# Nanobody mutants against a Fido domain

A helical tryptophan, with its broad indole ring, was the most distinctive residue of the site studied here. The target was a Fido domain-containing protein from Bacteria candidate phyla, possibly a single domain of it, and the binder was a 113-residue nanobody. All structures and binding effects came from computation rather than measurement.

Target sequence: MQFITVDEVKRVAFVLAQKQLVGDEPIPSFESRYAGKLENCLAQSAVTYAKRSLYPTLIDKASIIFYLMIKNHPFLNGNKRIAVTSLMLLMYKNNHWLKVDPRNFYEFAVWIASSPAKLQKEVVEAIKSFIKIHLIKRT

Starting nanobody: DVQLQASGGGSVQAGGSLRLSCVASQNIEGFLLLGWYRQVPGSQRERVALIPSSASLAAGSVEGRFTISRDNAKNSIYLQMNNLKPEDSAVYYCRASSSDSYWGQGTQVTVSS

Predicted complex (target, then binder):
């Protein structure tokens, strides 16, 4: 299982979000982001409790990263777009792809952003189901 | 191919409530996203509320006054609209999407002061 790094988000996912997903507002520079927040979002996928991974599978890790990148706002703007491209990159690195209309994918991210924070468990489960439905093997 | 029938619109005084309904001709569990949008003449269609078919959440309204819900057994989605304001006057459209998008015909909501 391969992970996604802050540098990979900067070099690939951030650049793709600026180009591939059309939004109403431009995405500010990567350096304008809130310090440490992206790092914290990525680190949560490796958290253990009672010596066990809280997020053991690729889909578990992908789902919590996607949720946190949208809800915790590591960037000044473009958090939904960058979360979408980061999820695609994480799947790509693990020999998978998500077969989904980019506009519907973005609308799903909008729903996550509007969700109440107290419902994180339910929203993360919806993300897992979304990934399972759209996941395909690359080759 | 999929038909959506929107209803429940009408005229109401400010502060009132309406419940919009949308019935699909097919099982709504097969769609990725279900939602309500609204449009006033001369403006772009605006997203009001979304609910993924995989979610059991009954809330999710952007403004806190509107609540989207669904009933899979009736192939229906709903929009509960409370404390209505004149600014909420629009044609409301339901949407179901997956690889394609399907729209209802719209239902007019008119809020008078």
């Amino acid at each position: 299982m391969q992970f996604i790094t802050v540098d990979e988000v900067k070099r690939v996912a951030f650049v793709l979000a600026q180009k591939q997903l059309v939004g109403d507002e431009p995405i500010p520079s990567f350096e304008s982001r809130y310090a440490g927040k992206l790092e914290n979002c990525l680190a949560q996928s490796a958290v253990t409790y009672a010596k066990r991974s809280l997020y053991p599978t690729l889909i578990d890790k992908a789902s919590i990263i996607f949720y946190l990148m949208i809800k915790n706002h590591p960037f000044l703007n473009g958090n939904k777009r960058i979360a979408v491209t980061s999820l695609m990159l994480l799947m790509y690195k693990n020999n998978h792809w998500l077969k989904v209309d980019p506009r519907n994918f973005y609308e799903f991210a909008v729903w996550i952003a509007s969700s109440p924070a107290k419902l994180q468990k339910e929203v993360v489960e919806a993300i897992k189901s979304f990934i399972k439905i759209h996941l395909i093997k690359r080759t | 191919d999929v038909q959506l029938q929107a209803s429940g619109g009408g005229s109401v005084q400010a502060g009132g409530s309406l419940r919009l309904s949308c019935v699909a001709s097919q099982n709504i569990e097969g769609f990725l996203l279900l939602g309500w949008y609204r449009q006033v003449p001369g403006s772009q269609r605006e997203r009001v509320a979304l609910i993924p078919s995989s979610a059991s959440l009954a809330a999710g309204s952007v403004e806190g006054r509107f609540t989207i819900s669904r009933d899979n057994a009736k192939n229906s989605i709903y929009l509960q609209m409370n404390n209505l304001k004149p600014e909420d006057s629009a044609v409301y459209y339901c949407r179901a999407s997956s690889s394609d998008s399907y729209w209802g015909q719209g239902t007019q909501v008119t809020v008078s002061s």

Residues were numbered sequentially along each chain, not by an antibody convention. The nanobody's three CDR loops and its framework residues Y37 and R47 met a largely helical target face that included the tryptophan, W111, along with N104, E107, F108 and F130. Each mutant was built on and compared with the current lead, initially the starting design. All mutations were in the nanobody.

## 1. P52M and S101D

P52 in CDR2 rested against the target's F108 and W111, while S101 in CDR3 grazed its N104. The double mutant was predicted to bind more weakly. It yielded no reliable pose, so its contacts could not be read. A long methionine may have fitted poorly in place of the compact proline, but the two mutations were not separated.

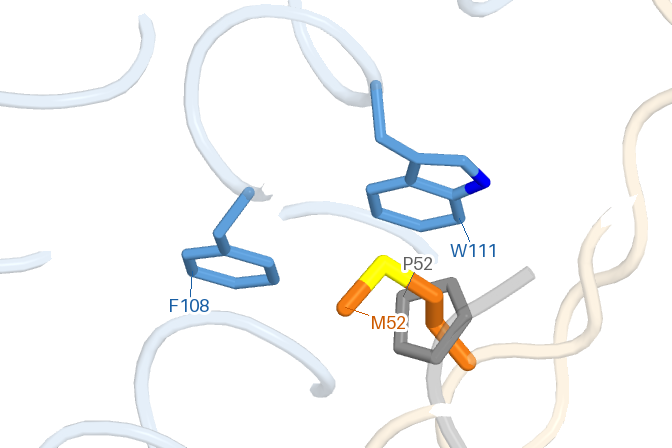
P52M beside target F108 and W111, with the old side chain gray, the new one orange and target residues blue. Each close-up shows one of several predicted models, with close polar atoms joined by dashes; the text counts only contacts that most of the models share.

## 2. L32S and S99R

L32 in CDR1 lay against the target's N104, F130 and H134, and S99 in CDR3 only brushed its D101 and N104. Computed binding went up sharply, and this mutant became the current lead. S32 contacted target F130, I133 and H134 and hydrogen-bonded to H134, while R99 lay along target K99 despite their shared positive charge. In CDR2, L57 gained a backbone hydrogen bond to target W111. The small, polar serine may have let the nanobody settle differently, although neither mutation could be credited alone.

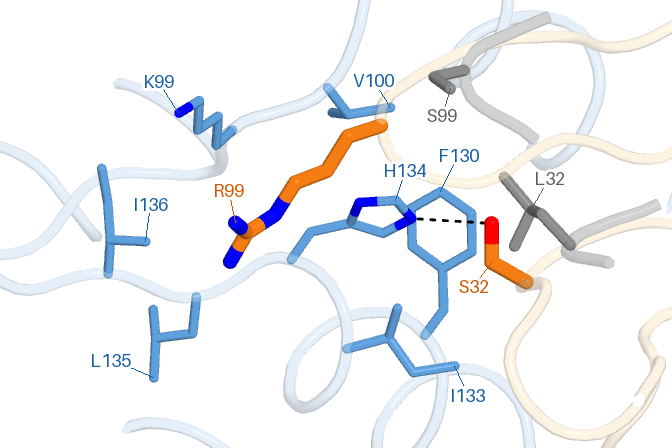
L32S and S99R with target K99, F130, I133, H134 and their neighbors.

## 3. L50H and A58G

Both positions were in CDR2, where L50 leaned on the target's V110 and W111 and A58 had marginal contact with W111. The pair was predicted to be neutral and was not kept. H50 retained both of the leucine's partners, and G58 stayed at the fringe. The histidine ring probably offered enough surface to stand in for leucine.

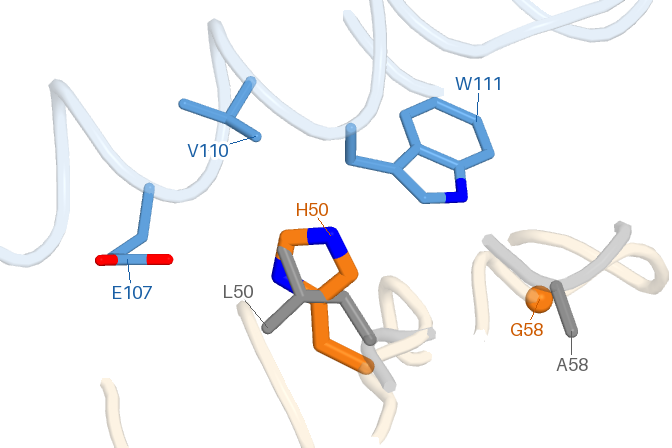
L50H and A58G near target E107, V110 and W111.

## 4. G30I

G30 in CDR1 lay just within reach of the target's I133. Computed binding was essentially unchanged by the mutation, and the current lead stood. I30 made the same faint contact, which suggested that this position was too peripheral for added hydrophobic bulk to help.

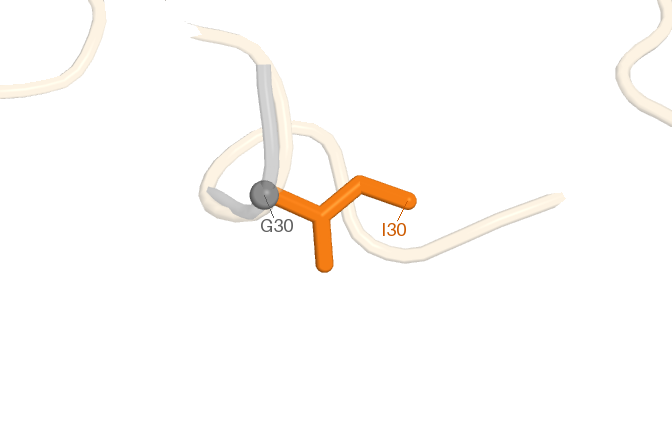
G30I, with no target residue close enough to be drawn.

## 5. S32L and S54G

S32 contacted the target's F130, I133 and H134 and hydrogen-bonded to H134, whereas S54 in CDR2 skimmed its A126 and S129. The mutant was far less likely to bind, by the model, and no dependable pose emerged. Leucine could not supply the serine's side-chain hydrogen bond, which fitted a role for S32 in the earlier gain. However, glycine at 54 might also have loosened CDR2.

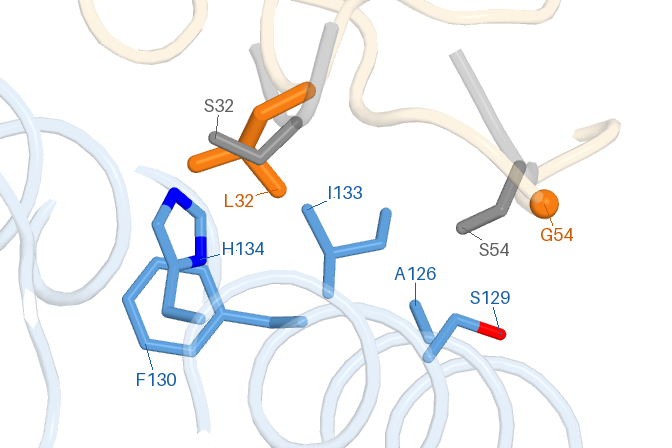
S32L and S54G with target A126, S129, F130, I133 and H134.

## 6. P52A and S101D

P52 sat against the target's F108 and W111, and in the current lead S101 hydrogen-bonded to its N104. This mutant performed about equally in silico and was not adopted. A52 kept only W111, and D101 lost the hydrogen bond. New contacts may have compensated, including a salt bridge from nanobody R95 to target E107. Tolerance of S101D here pointed to methionine as the problem in mutant 1, though that mutant had a different parent.

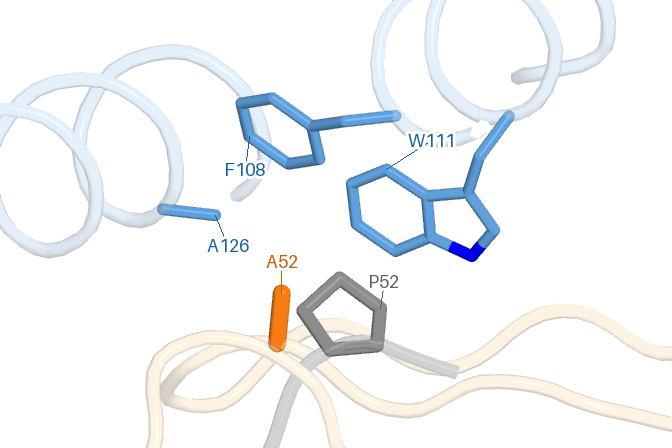
P52A near target F108, W111 and A126.

## 7. S32P and S101H

Both serines made hydrogen bonds to the target, S32 with H134 and S101 with N104. Replacing them was predicted to be strongly deleterious, and the complex could not be modelled with confidence. Proline has no hydroxyl and restricts the backbone, so it may have disrupted CDR1. Because S101 had already been replaced once without net cost, position 32 was the likelier cause, but the larger histidine could not be excluded.

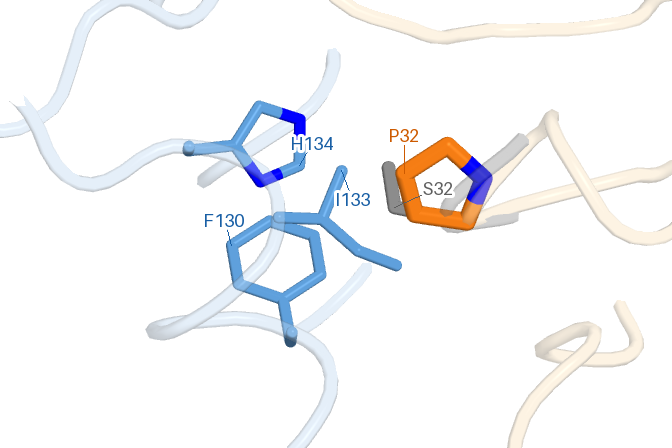
S32P beside target F130, I133 and H134.

## 8. L50D

L50 made hydrophobic contact with the target's V110 and W111. The aspartate mutant was predicted to bind much more weakly. D50 lost both contacts and placed its negative charge near target E107, and nanobody A55 also parted from W111. Charge repulsion probably compounded the loss of nonpolar packing.

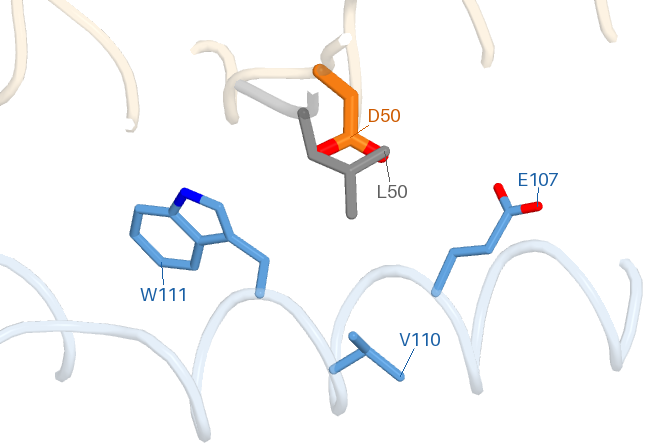
L50D with target E107, V110 and W111.

## 9. L50N

The same leucine, next to target V110 and W111, was changed to an uncharged amide. Computed binding went down, though less steeply than with aspartate. N50 hydrogen-bonded to target E107 but no longer covered V110 or W111. The hydrogen bonds from nanobody Y37 to E107 and from the L57 backbone to W111 also disappeared. Together with the histidine result, this suggested that position 50 could accept some polarity provided it still lay against the hydrophobic patch.

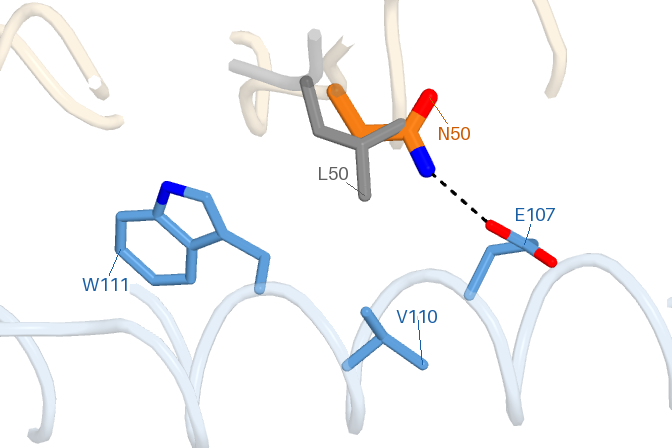
L50N with target E107, V110 and W111.

## 10. P52F

P52, which abutted the target's F108 and W111, was exchanged for an aromatic residue. The mutant underperformed the current lead by a wide margin in silico. F52 kept both partners and reached target F130 as well, and CDR3 gained polar contacts. However, nanobody L33 lost its hold on target E107 and F108, and R47 left V110. The large ring probably wedged neighboring residues away from the helix.

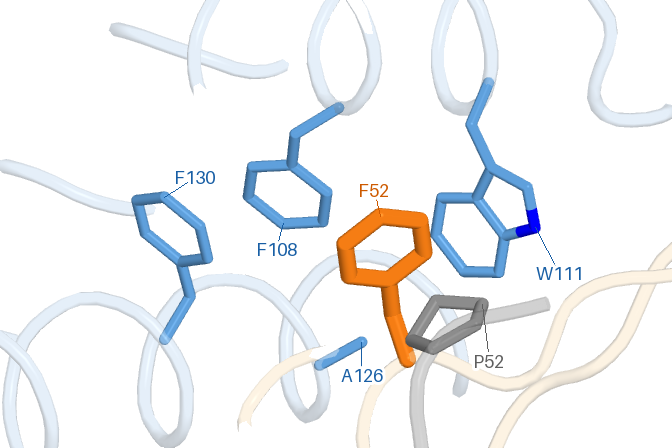
P52F among target F108, W111, A126 and F130.

## 11. L33K and A58F

L33 in CDR1 nestled against the target's E107 and F108, while A58 lay at the edge of its W111. By the model, the mutant was much less likely to bind, and its pose was too uncertain to interpret. Lysine might in principle have paired with E107, but burying a charge beside F108 would be costly. Crowding by F58 was another possible cause.

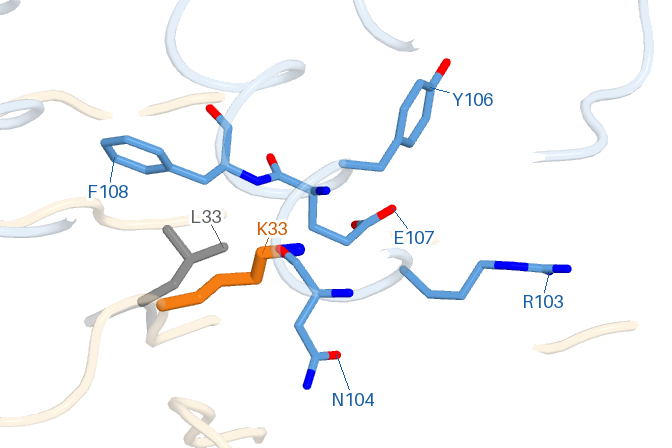
L33K, laid onto the earlier design's pose, with target R103, N104, Y106, E107 and F108.

## 12. S98G

S98 in CDR3 made only glancing contact with the target's V100, N104 and H134. The glycine mutant was predicted to bind more tightly and became the current lead. G98 itself contributed little contact, but the adjacent R99 moved away from target K99 and hydrogen-bonded to the backbone of target I133 and L135. Glycine's conformational freedom probably let the loop redirect the arginine from a like charge toward backbone carbonyls.

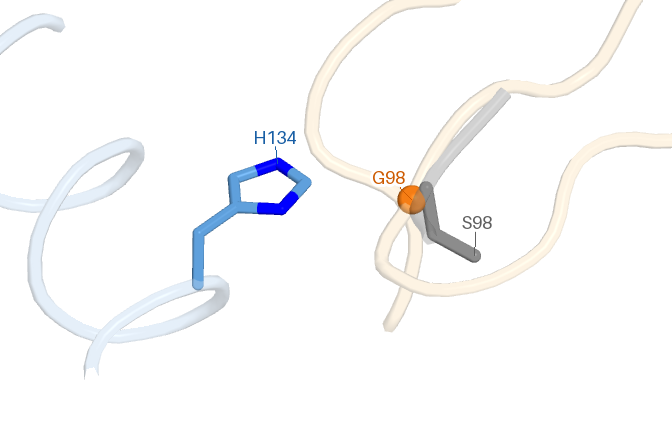
S98G near target H134.

## 13. F31I and G98A

F31 in CDR1 brushed the target's I133, and G98 lightly touched its V100 and H134. Computed binding fell steeply. I31 had no persistent target contact, and A98 remained marginal. Nanobody R99 again came close to the positive charge of target K99, and L57 lost its backbone hydrogen bond to W111. This was consistent with a need for glycine at 98, although F31 might also have supported the shape of CDR1.

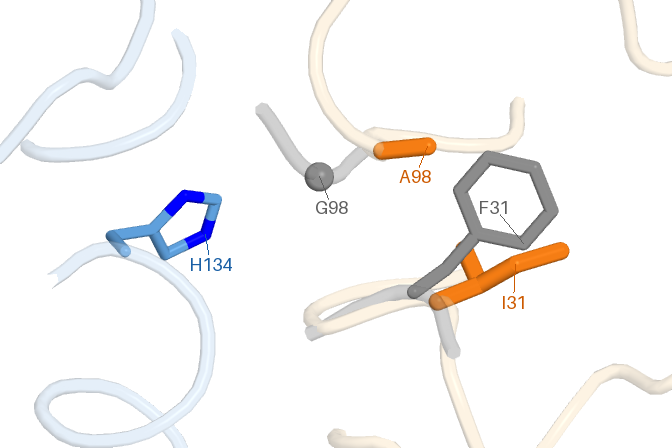
G98A and F31I, with target H134 drawn.

## 14. L57V

L57 in CDR2 hydrogen-bonded through its backbone to the target's W111 and lay across W111, S115, P116 and L119. Shortening it was predicted to be neutral, and leucine was retained. V57 preserved the hydrogen bond and the contacts with W111 and L119 but fell short of S115 and P116. The preserved interactions were apparently sufficient.

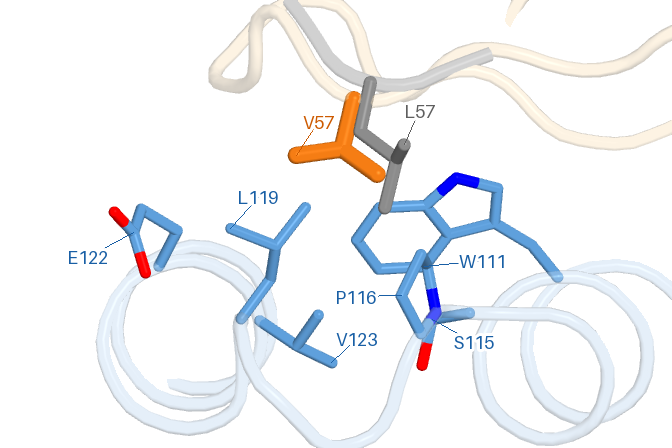
L57V with target W111, S115, P116, L119 and nearby residues.

## 15. F31Y and P52Y

F31 was at the margin of the target's I133, and P52 was seated against its F108 and W111. The double tyrosine mutant was predicted to bind more weakly. Y31 remained peripheral, while Y52 extended to target F130. Despite new CDR2 contacts, nanobody L33 lost target E107 and F108, and S32 lost its packing against H134. The resemblance to P52F suggested that bulk at 52 was responsible, though F31Y was not tested alone.

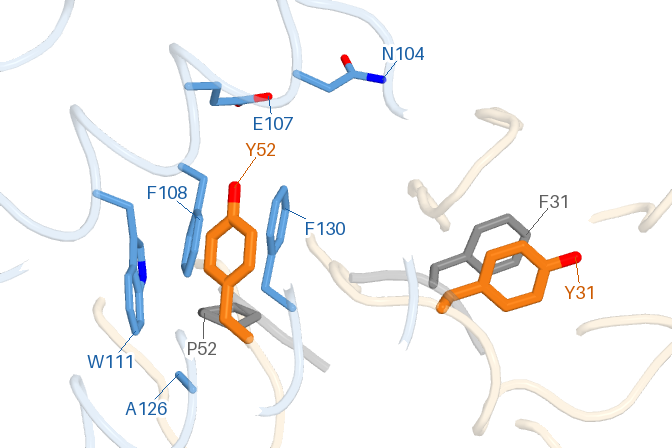
P52Y and F31Y, with target residues including E107, F108, W111 and F130.

## 16. L57F and R95H

L57 spanned the target's W111, S115, P116 and L119, and R95 in CDR3 hydrogen-bonded to its N104. This mutant outperformed the current lead in silico and replaced it. F57 kept all of those contacts and the backbone hydrogen bond to W111, and it added target S114. H95 merely grazed N104, while nanobody R99 regained contact with target K99. Fuller coverage of the patch beside W111 was a plausible source of the gain, but a contribution from R95H could not be ruled out.

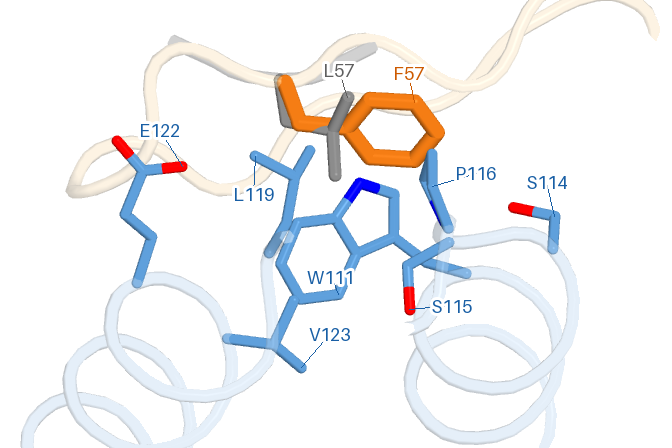
L57F with target W111, S114, S115, P116, L119 and nearby residues.

## 17. G30T

G30 in CDR1 still had only slight contact with the target's I133. Threonine left computed binding about level and was not kept. Like isoleucine before it, T30 hardly engaged the target, probably because the position lay outside the interface proper.

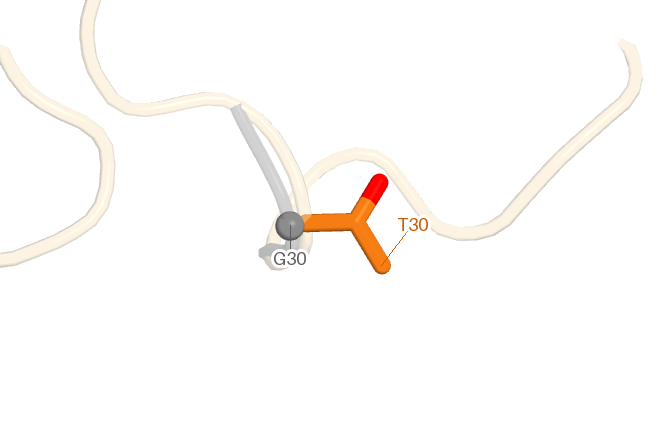
G30T, with no target residue near enough to be shown.

## The best design

Mutant 16 was the best overall, carrying L32S, R95H, L57F, S98G and S99R. It was predicted to bind far more tightly than the starting nanobody, and its interface was modelled with confidence.

Final sequence: DVQLQASGGGSVQAGGSLRLSCVASQNIEGFSLLGWYRQVPGSQRERVALIPSSASFAAGSVEGRFTISRDNAKNSIYLQMNNLKPEDSAVYYCHASGRDSYWGQGTQVTVSS

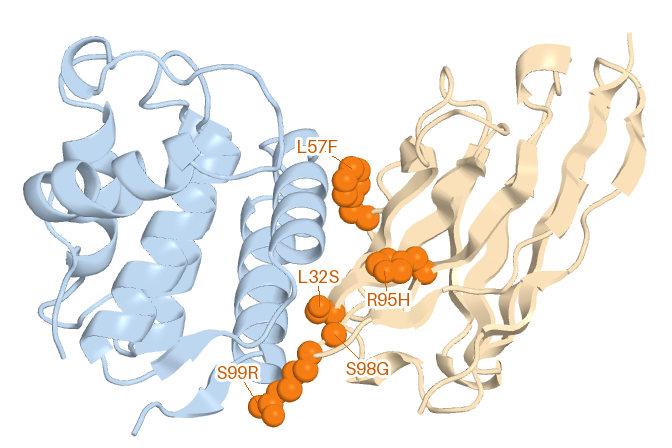
The final complex, with the target pale blue, the nanobody pale orange and side chains that differ from the start as orange spheres.

## What the predictions favored

The predictions favored a close-fitting, mostly nonpolar surface around target W111 and F108, supplied by nanobody L33, L50, P52, A55 and F57. Position 50 needed enough surface to cover W111, as leucine or histidine provided. Position 52 suited a small residue, proline or alanine. Position 57 accepted hydrophobic side chains of several sizes, with phenylalanine in the best design, and its backbone hydrogen-bonded to W111.

Polar contacts flanked this core. Nanobody Y37 and R47, never mutated, held target E107, and S101 made an apparently dispensable hydrogen bond to N104. Near target H134, the favored arrangement was a small hydrogen-bonding serine at 32, with glycine at 98 and an arginine at 99 reaching the backbone of I133 and L135. Changes at peripheral position 30 brought no predicted benefit.

The predictions argued against short polar side chains at 50, especially an acid beside target E107, and against bulky residues at 52. With less certainty, because each came with a second mutation, they also disfavored leucine or proline at 32, lysine at 33 and alanine at 98.